The target is a BetI-type transcriptional repressor C-terminal domain-containing protein from Cyanophyceae.

Target sequence: MAGFRSDLTKSRCSHWKVWVAFLGYSIGRDRLVQEHRKRYDLLRQLICQELADLQKALLIRADLDLTLEANALIALVDGIGTGVVICPEQFSADQQKYLVRRHINAILASS

Starting minibinder: PSKEDIVAESLIKIANKNGYLYIDLTQEEADDILVNVYRDYLGGALNSGMAADEIIEFYELAIRILREEGDPENEPLIRKLEDAAEEARRRR

Predicted structure:
């Protein structure tokens, strides 16, 4: 019984290592750089739209620059992923969730 | 559920679906997302003129990294990457 939740607590270091290797591999390969730009632009757009919906629902503050907030979340997650590869013991699954939740708490609407 | 829970669930779900964060996913879910994201990346690069050999080279690099770790939990992921590499070889 205690073991069936352990899969959800993994840091996913192997998945992040593949990502970091891919970023390094992409340097100097214009086709891959353009795919990175397309996917980051799409990710930013999806996050911005979700932030706008959350704002309309009065769940996050009204005074936010949503593009900047989307970029802030992207930067945080990139930092987490790099951290997992370099210092996995400082970025357990729980620590990753804490960092994301801490970031989110800064934008929540007051009652 | 709290405001934090609602906002966090929504944003983490978007990140997970795009292979950008792997929080609260099973190993199989994380493996599937990763391989599908790379198929999309490398398929796009191939369609814009990148050589299939370079795509195969990346899959082989990823497989080598995972094999050097020696973690048996990675065997399903390695197999999915091998399948993706073979797909690229058939398009050569």
């Amino acid at each position: 019984m205690a073991g069936f939740r352990s899969d959800l607590t993994k840091s996913r270091c192997s998945h992040w290592k593949v990502w970091v290797a891919f970023l390094g591999y992409s340097i100097g390969r214009d086709r891959l750089v353009q795919e990175h730009r397309k996917r980051y632009d799409l990710l930013r757009q999806l996050i911005c739209q979700e932030l706008a919906d959350l704002q309309k629902a009065l769940l996050i503050r009204a005074d936010l620059d949503l593009t900047l907030e989307a970029n802030a979340l992207i930067a945080l997650v990139d930092g987490i992923g790099t951290g997992v590869v370099i210092c996995p013991e400082q970025f357990s699954a729980d620590q990753q969730k804490y960092l994301v939740r801490r970031h989110i708490n800064a934008i929540l609407a007051s009652s | 559920p709290s405001k934090e829970d609602i906002v966090a669930e929504s944003l983490i779900k978007i990140a997970n679906k795009n292979g950008y964060l792997y929080i609260d996913l099973t190993q199989e879910e994380a493996d599937d997302i990763l391989v599908n994201v790379y198929r999309d990346y490398l398929g796009g690069a191939l369609n814009s003129g990148m050589a299939a050999d370079e795509i195969i080279e990346f899959y082989e690099l990823a497989i080598r990294i995972l094999r050097e770790e020696g973690d048996p939990e990675n065997e399903p992921l390695i197999r999915k990457l091998e399948d993706a590499a073979e797909e690229a070889r058939r398009r050569r």

All structures and binding effects here were computed, and would need experiments to confirm them.

Q27->F/S48->A was predicted to weaken binding relative to the starting design, which remained the template, the best design so far. In the binder's second helix, Q27 had hydrogen-bonded to target R12 and, through its backbone, to target D7. Phenylalanine lost both bonds and lay against target L8 and S11, while A48 kept the backbone bond to target R31. Replacing a polar partner with a ring was the likelier cost.

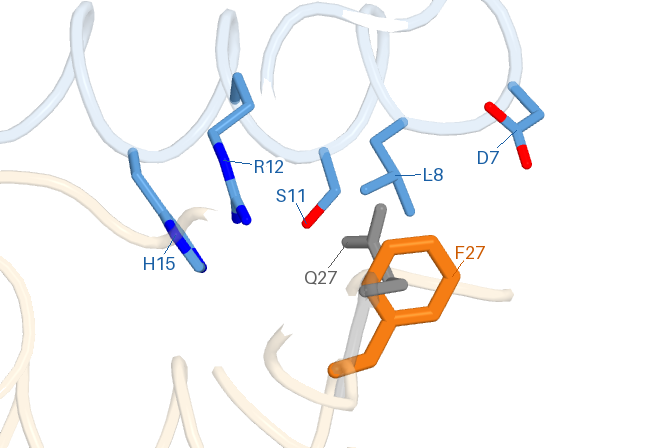
Q27->F near target D7, L8, S11 and R12, with the old side chain gray, the new one orange and target residues blue. Each close-up shows one of several predicted models, with close polar atoms joined by dashes; the text follows the consensus of the predictions, so the two can differ.

The Y22->V/Q27->R/D31->S/E69->I variant had a looser predicted grip than the template. Binder R27 left target D7 and R12 for S11, and I69 could not keep glutamate's salt bridge to target K17 or its hydrogen bond to S14. In the loop after the first helix, V22 no longer reached target H15, although S31 still hydrogen-bonded to it. The lost polar pairings may have added up.

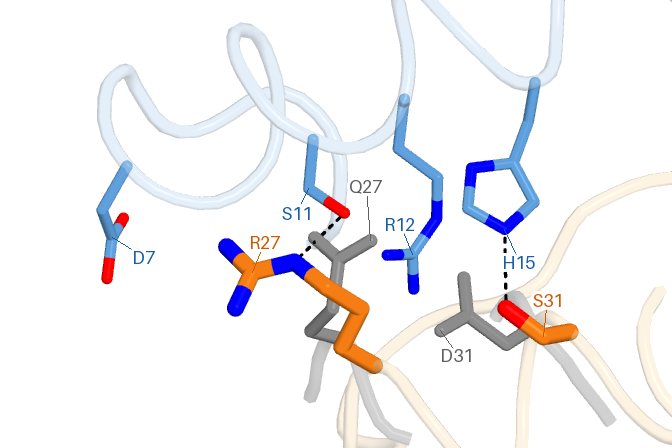
Q27->R and D31->S with target D7, S11, R12 and H15.

With D5->Q/T26->V/M50->Q/L77->N, the binder was expected to bind much worse. Neutralizing binder D5 removed a salt bridge to target R101. The polar Q50 lost methionine's contact with target L32, and N77 drew away from target H15, which leucine had covered. Position 26 was peripheral both before and after. The variant thus gave up charge pairing and nonpolar contact at once.

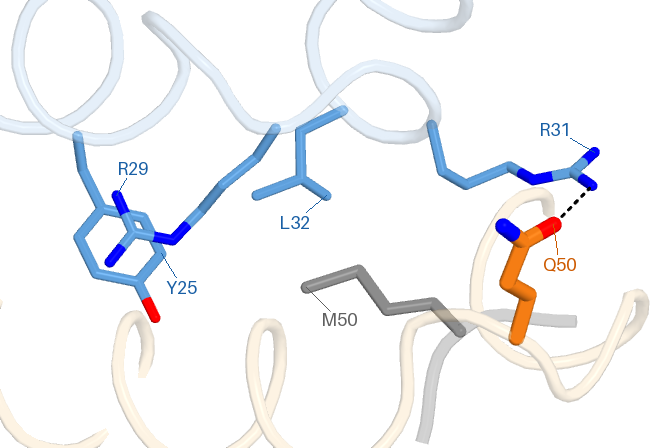
M50->Q with target Y25, R29, R31 and L32.

With K3->R/Y20->F in place, predicted binding stayed about level, and the template was retained. Binder R3 added contact with target L108 and a hydrogen bond to the backbone of S110. In the loop, F20 still rested on target Y40, L43 and V77, but lacked the hydroxyl that had bonded to D78 and the backbone of I74. Either gain and loss cancelled, or neither mattered much.

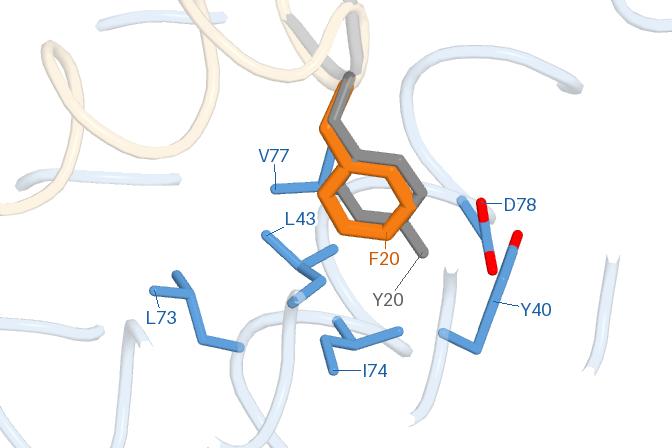
Y20->F with target Y40, L43, I74, V77 and D78.

The I14->N/L25->W/Y41->W/F58->V variant was modelled as a far weaker binder than the template. Binder W41 stayed against target W19, F22, H36 and R39 but lost contact with E35 and tyrosine's hydrogen bond to H36. N14 added a hydrogen bond to target E50, and W25 kept the backbone bond to target R12. V58 still met target F22 and Y25, presumably covering less of those rings than phenylalanine had. These modest contact changes did not explain so large a drop.

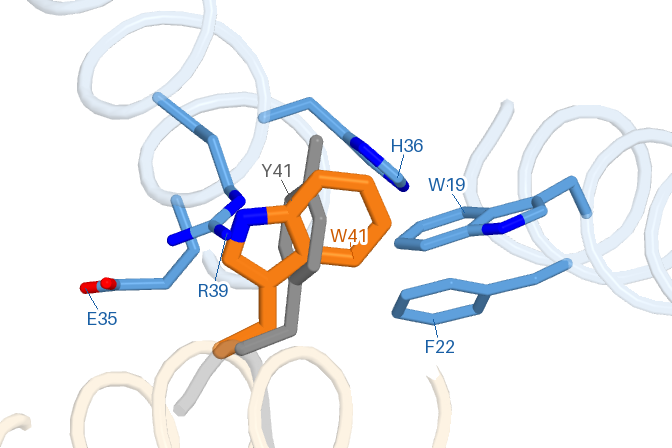
Y41->W with target W19, F22, E35, H36 and R39.

I6->V/Y20->R/L21->P/L25->I lowered the computed binding strength. Binder R20 formed a salt bridge with target D78 and a hydrogen bond to Y40, but its neighbor P21 left target V77 for R12, H15 and W16. The shorter V6 only grazed target L59, while I25 preserved the backbone bond to target R12. Proline restricts the backbone and may have reshaped the loop unfavorably, so the result was no verdict on arginine alone.

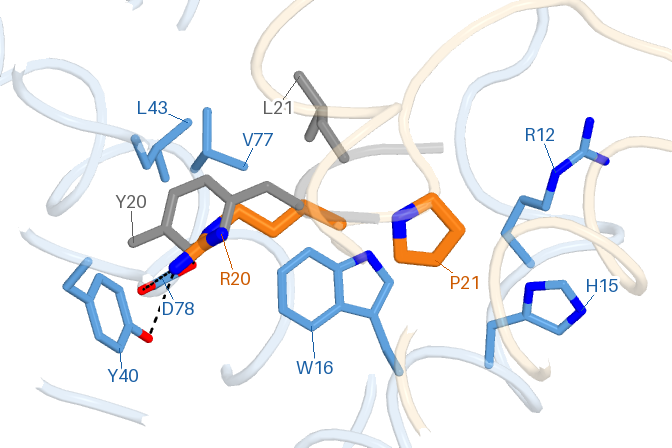
Y20->R and L21->P with target R12, H15, W16, Y40, V77 and D78.

The modelled hold on the target loosened with Y20->N/L21->Q/E69->D/N74->Q. Binder N20 found no lasting partner, and Q21 lost leucine's contact with target V77. D69 kept the salt bridge to target K17 but not the hydrogen bond to S14, which Q74 still bonded. Asparagine was probably too short to span the site between target L43 and D78.

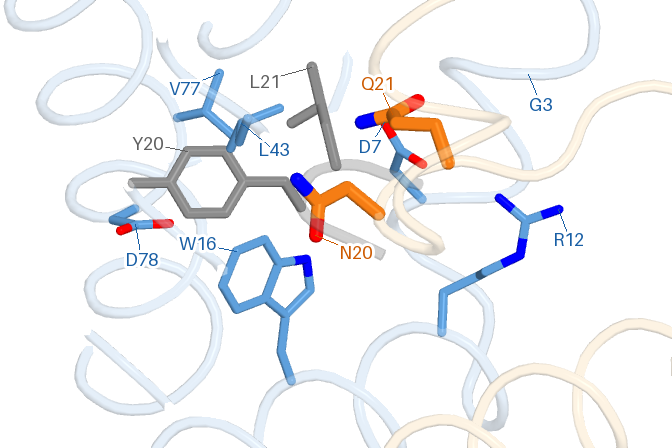
Y20->N and L21->Q with target R12, L43, V77 and D78.

A8->L/A62->T was expected to bind less well than the template. In the first helix, L8 extended alanine's contact with target R101 to K97, V100 and I104, while T62 in the third helix stayed against target V18. However, binder L11 lost target L54 and binder I12 lost target V100. The added bulk may have displaced its neighbors, a reminder that more contact at one position need not improve a whole helix.

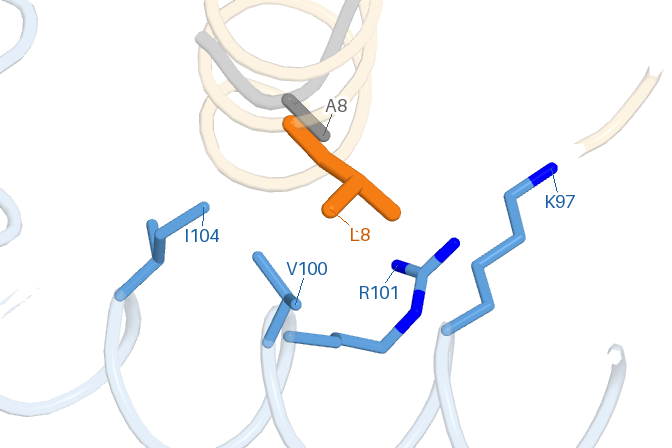
A8->L with target K97, V100, R101 and I104.

Predicted binding fell with V7->A/Y22->P/Y41->F/S48->D. Binder V7 had sat among target L54, I60, I104 and L108, and alanine reached only L54. P22 lost target H15, and F41 lost target W19 and the hydrogen bond to H36. D48 gained a salt bridge to target K38 but sat near the like charge of E35. Underfilling the hydrophobic site at position 7 was one plausible cause among several.

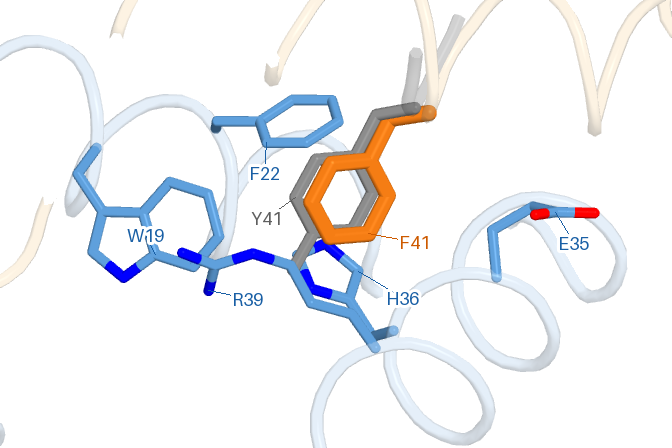
Y41->F with target W19, F22, E35, H36 and R39.

The I23->G/A45->K/G49->H/N74->D variant was a much weaker binder in the model. Glycine removed the loop side chain that had leaned on target Q96 and K97. Binder A45 had fitted against target R31 and L32, whereas lysine made no stable contact, perhaps being too long and too positive beside an arginine. H49 picked up target E35 and D74 kept the bond to target S14, evidently without compensating.

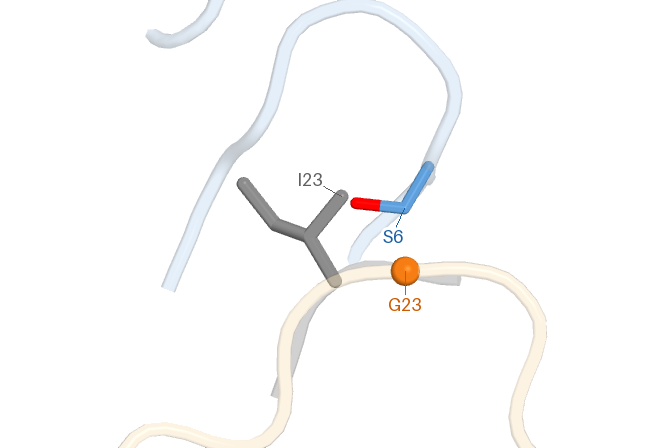
I23->G near target S6, with the old binder laid onto the new pose.

E4->D/A30->S/G44->P/E57->A was predicted to reduce affinity. The shorter binder D4 still paired with target R101 but no longer reached N105. A57 gave up a salt bridge to target R29 and a hydrogen bond to Y25, while S30 gained a hydrogen bond to target R12. P44 made no steady contact and may have distorted the second helix, where binder Y41 lost target W19 and S48 lost its bond to target R31.

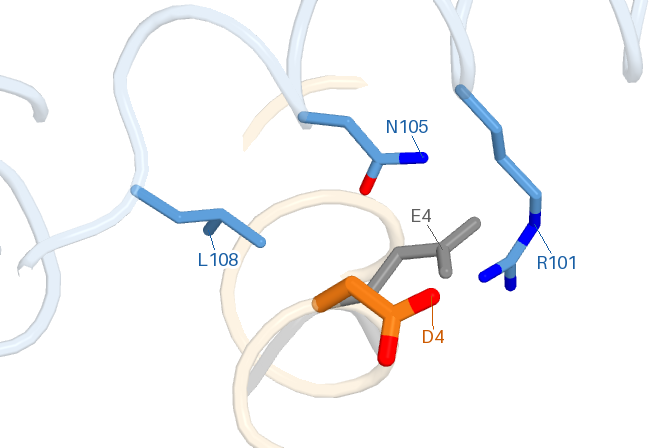
E4->D with target R101, N105 and L108.

The A15->L/Y41->I variant had a tighter predicted grip and became the template. Binder A15 had made no lasting contact, whereas leucine reached from the first helix to target L43, L73 and V77. I41 retained tyrosine's contacts with target W19, F22, E35, H36 and R39 without the hydrogen bond to H36, so that bond appeared dispensable. Filling the vacant hydrophobic site at position 15 was the more evident explanation, though neither mutation was tried alone.

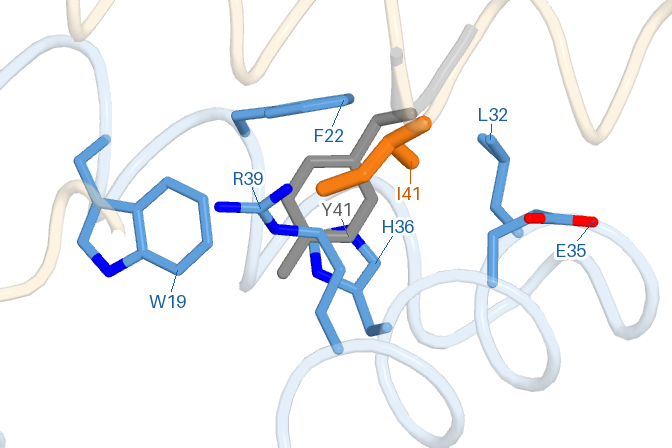
Y41->I with target W19, F22, E35, H36 and R39.

With L11->I/L34->Y, the binder was expected to bind worse than this new template. Binder L11 had touched target E50, L51, L54, L73 and I104. Isoleucine kept only L73, and binder L15 lost its own contact with that residue. Y34 retained target H15 and V18 and added a hydrogen bond to the H15 backbone. Branching next to the backbone probably gave isoleucine the wrong shape for this site, despite its similar size.

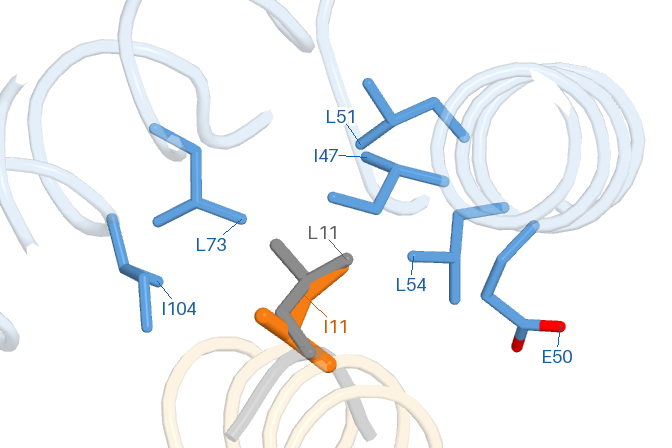
L11->I with target E50, L51, L54, L73 and I104.

Computed binding fell sharply with I6->E/N18->K/Y22->R/E54->D. Binder R22 lost the ring's contacts with target R12, H15 and W16, leaving a backbone bond to R12. The shorter D54 lost the salt bridge to target R29. E6 and K18 maintained contact but placed charges against target leucines, L59 for the former and L43 and L46 for the latter. Both the lost ring and the mismatched charges could have contributed.

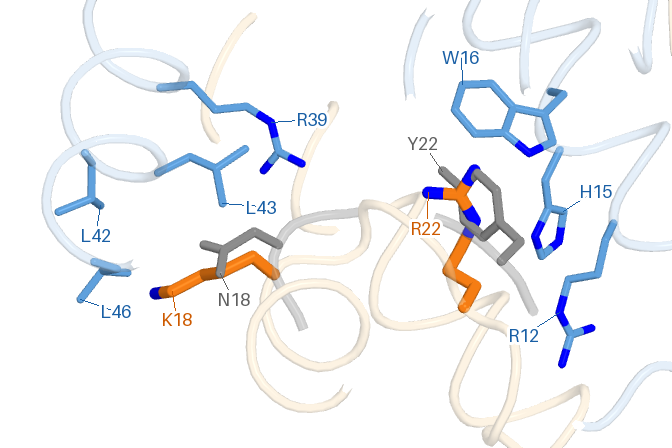
N18->K and Y22->R with target R12, H15, W16, R39, L43 and L46.

The Y20->R/Y22->W/Q27->N/G44->A variant was modelled as a stronger binder and became the template, carrying L15 and I41 with it. Binder R20 gave up target Y40, I74 and V77 but formed a salt bridge with D78 and lay along W19 and L43. Unlike the earlier arginine variant, this one retained binder L21. W22 kept an aromatic face against target R12, H15 and W16, and N27 preserved the bonds to target D7 and R12. A44 met target E35 and may have steadied the second helix, since alanine favors helices more than glycine does. The gain could not be assigned to any one mutation.

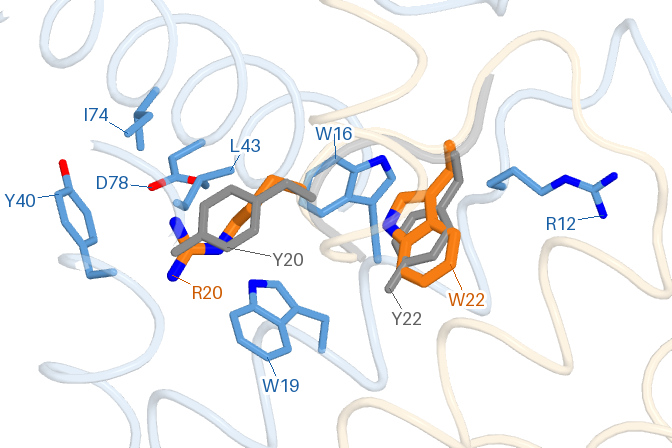
Y20->R and Y22->W with target R12, W16, W19, L43 and D78.

S10->M/D40->E/L61->F/L66->R was predicted to weaken binding greatly. Binder M10 lost serine's hydrogen bond to target E50, while E40 kept the salt bridge to target R39. In the third helix, F61 lost target Y25, and R66 brought a charge against target V18. Nearby, binder F58 lost target S26, R29 and L32, suggesting that the bulkier residues had shifted this helix.

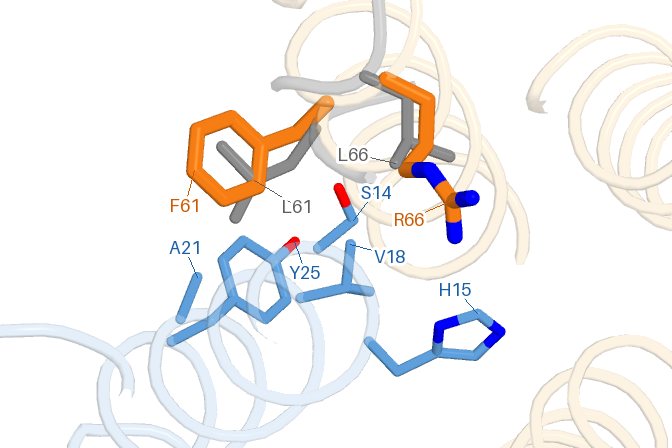
L66->R and L61->F with target S14, V18, A21 and Y25.

The best design overall was therefore A15->L/Y20->R/Y22->W/Q27->N/Y41->I/G44->A. Its modelled interface was confident, and its predicted binding was far better than that of the starting design.

Final sequence: PSKEDIVAESLIKILNKNGRLWIDLTNEEADDILVNVYRDILGAALNSGMAADEIIEFYELAIRILREEGDPENEPLIRKLEDAAEEARRRR

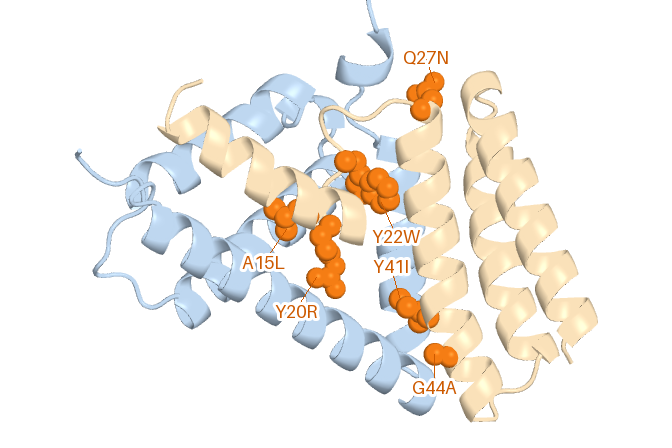
The final complex, with the target pale blue, the binder pale orange and side chains that differ from the start as orange spheres.

Because every variant combined mutations, the preferences at individual positions remained inferences. The predictions favored a closely fitted hydrophobic face on the binder's first helix: V7 against target L54, I60, I104 and L108, L11 against target L51, L54 and L73, and L15 against target L73 and V77, with position 8 left small. In the binder's loop, they favored a long side chain at 20 able to pair with target D78, leucine at 21 against target V77, and isoleucine at 23 beside target Q96 and K97. Position 22 did best with an aromatic ring against target R12, H15 and W16, and position 27 with an amide bonding to target R12.

The target's surface around V18, W19, F22, Y25 and L32 was best served by nonpolar binder residues, including L34, I41, M50, F58, L61 and L66, with alanines at 44 and 45. Around these, the favored designs kept acidic partners for the target's basic residues: binder E4 and D5 for R101, E54 and E57 for R29, D40 for R39, and E69 for K17. Predicted binding was poorer in variants that shortened or neutralized E4, D5, E54, E57 or E69, put charges against hydrophobic patches, introduced proline into the loop or second helix, or enlarged side chains at positions that already fitted, such as 8 and 61.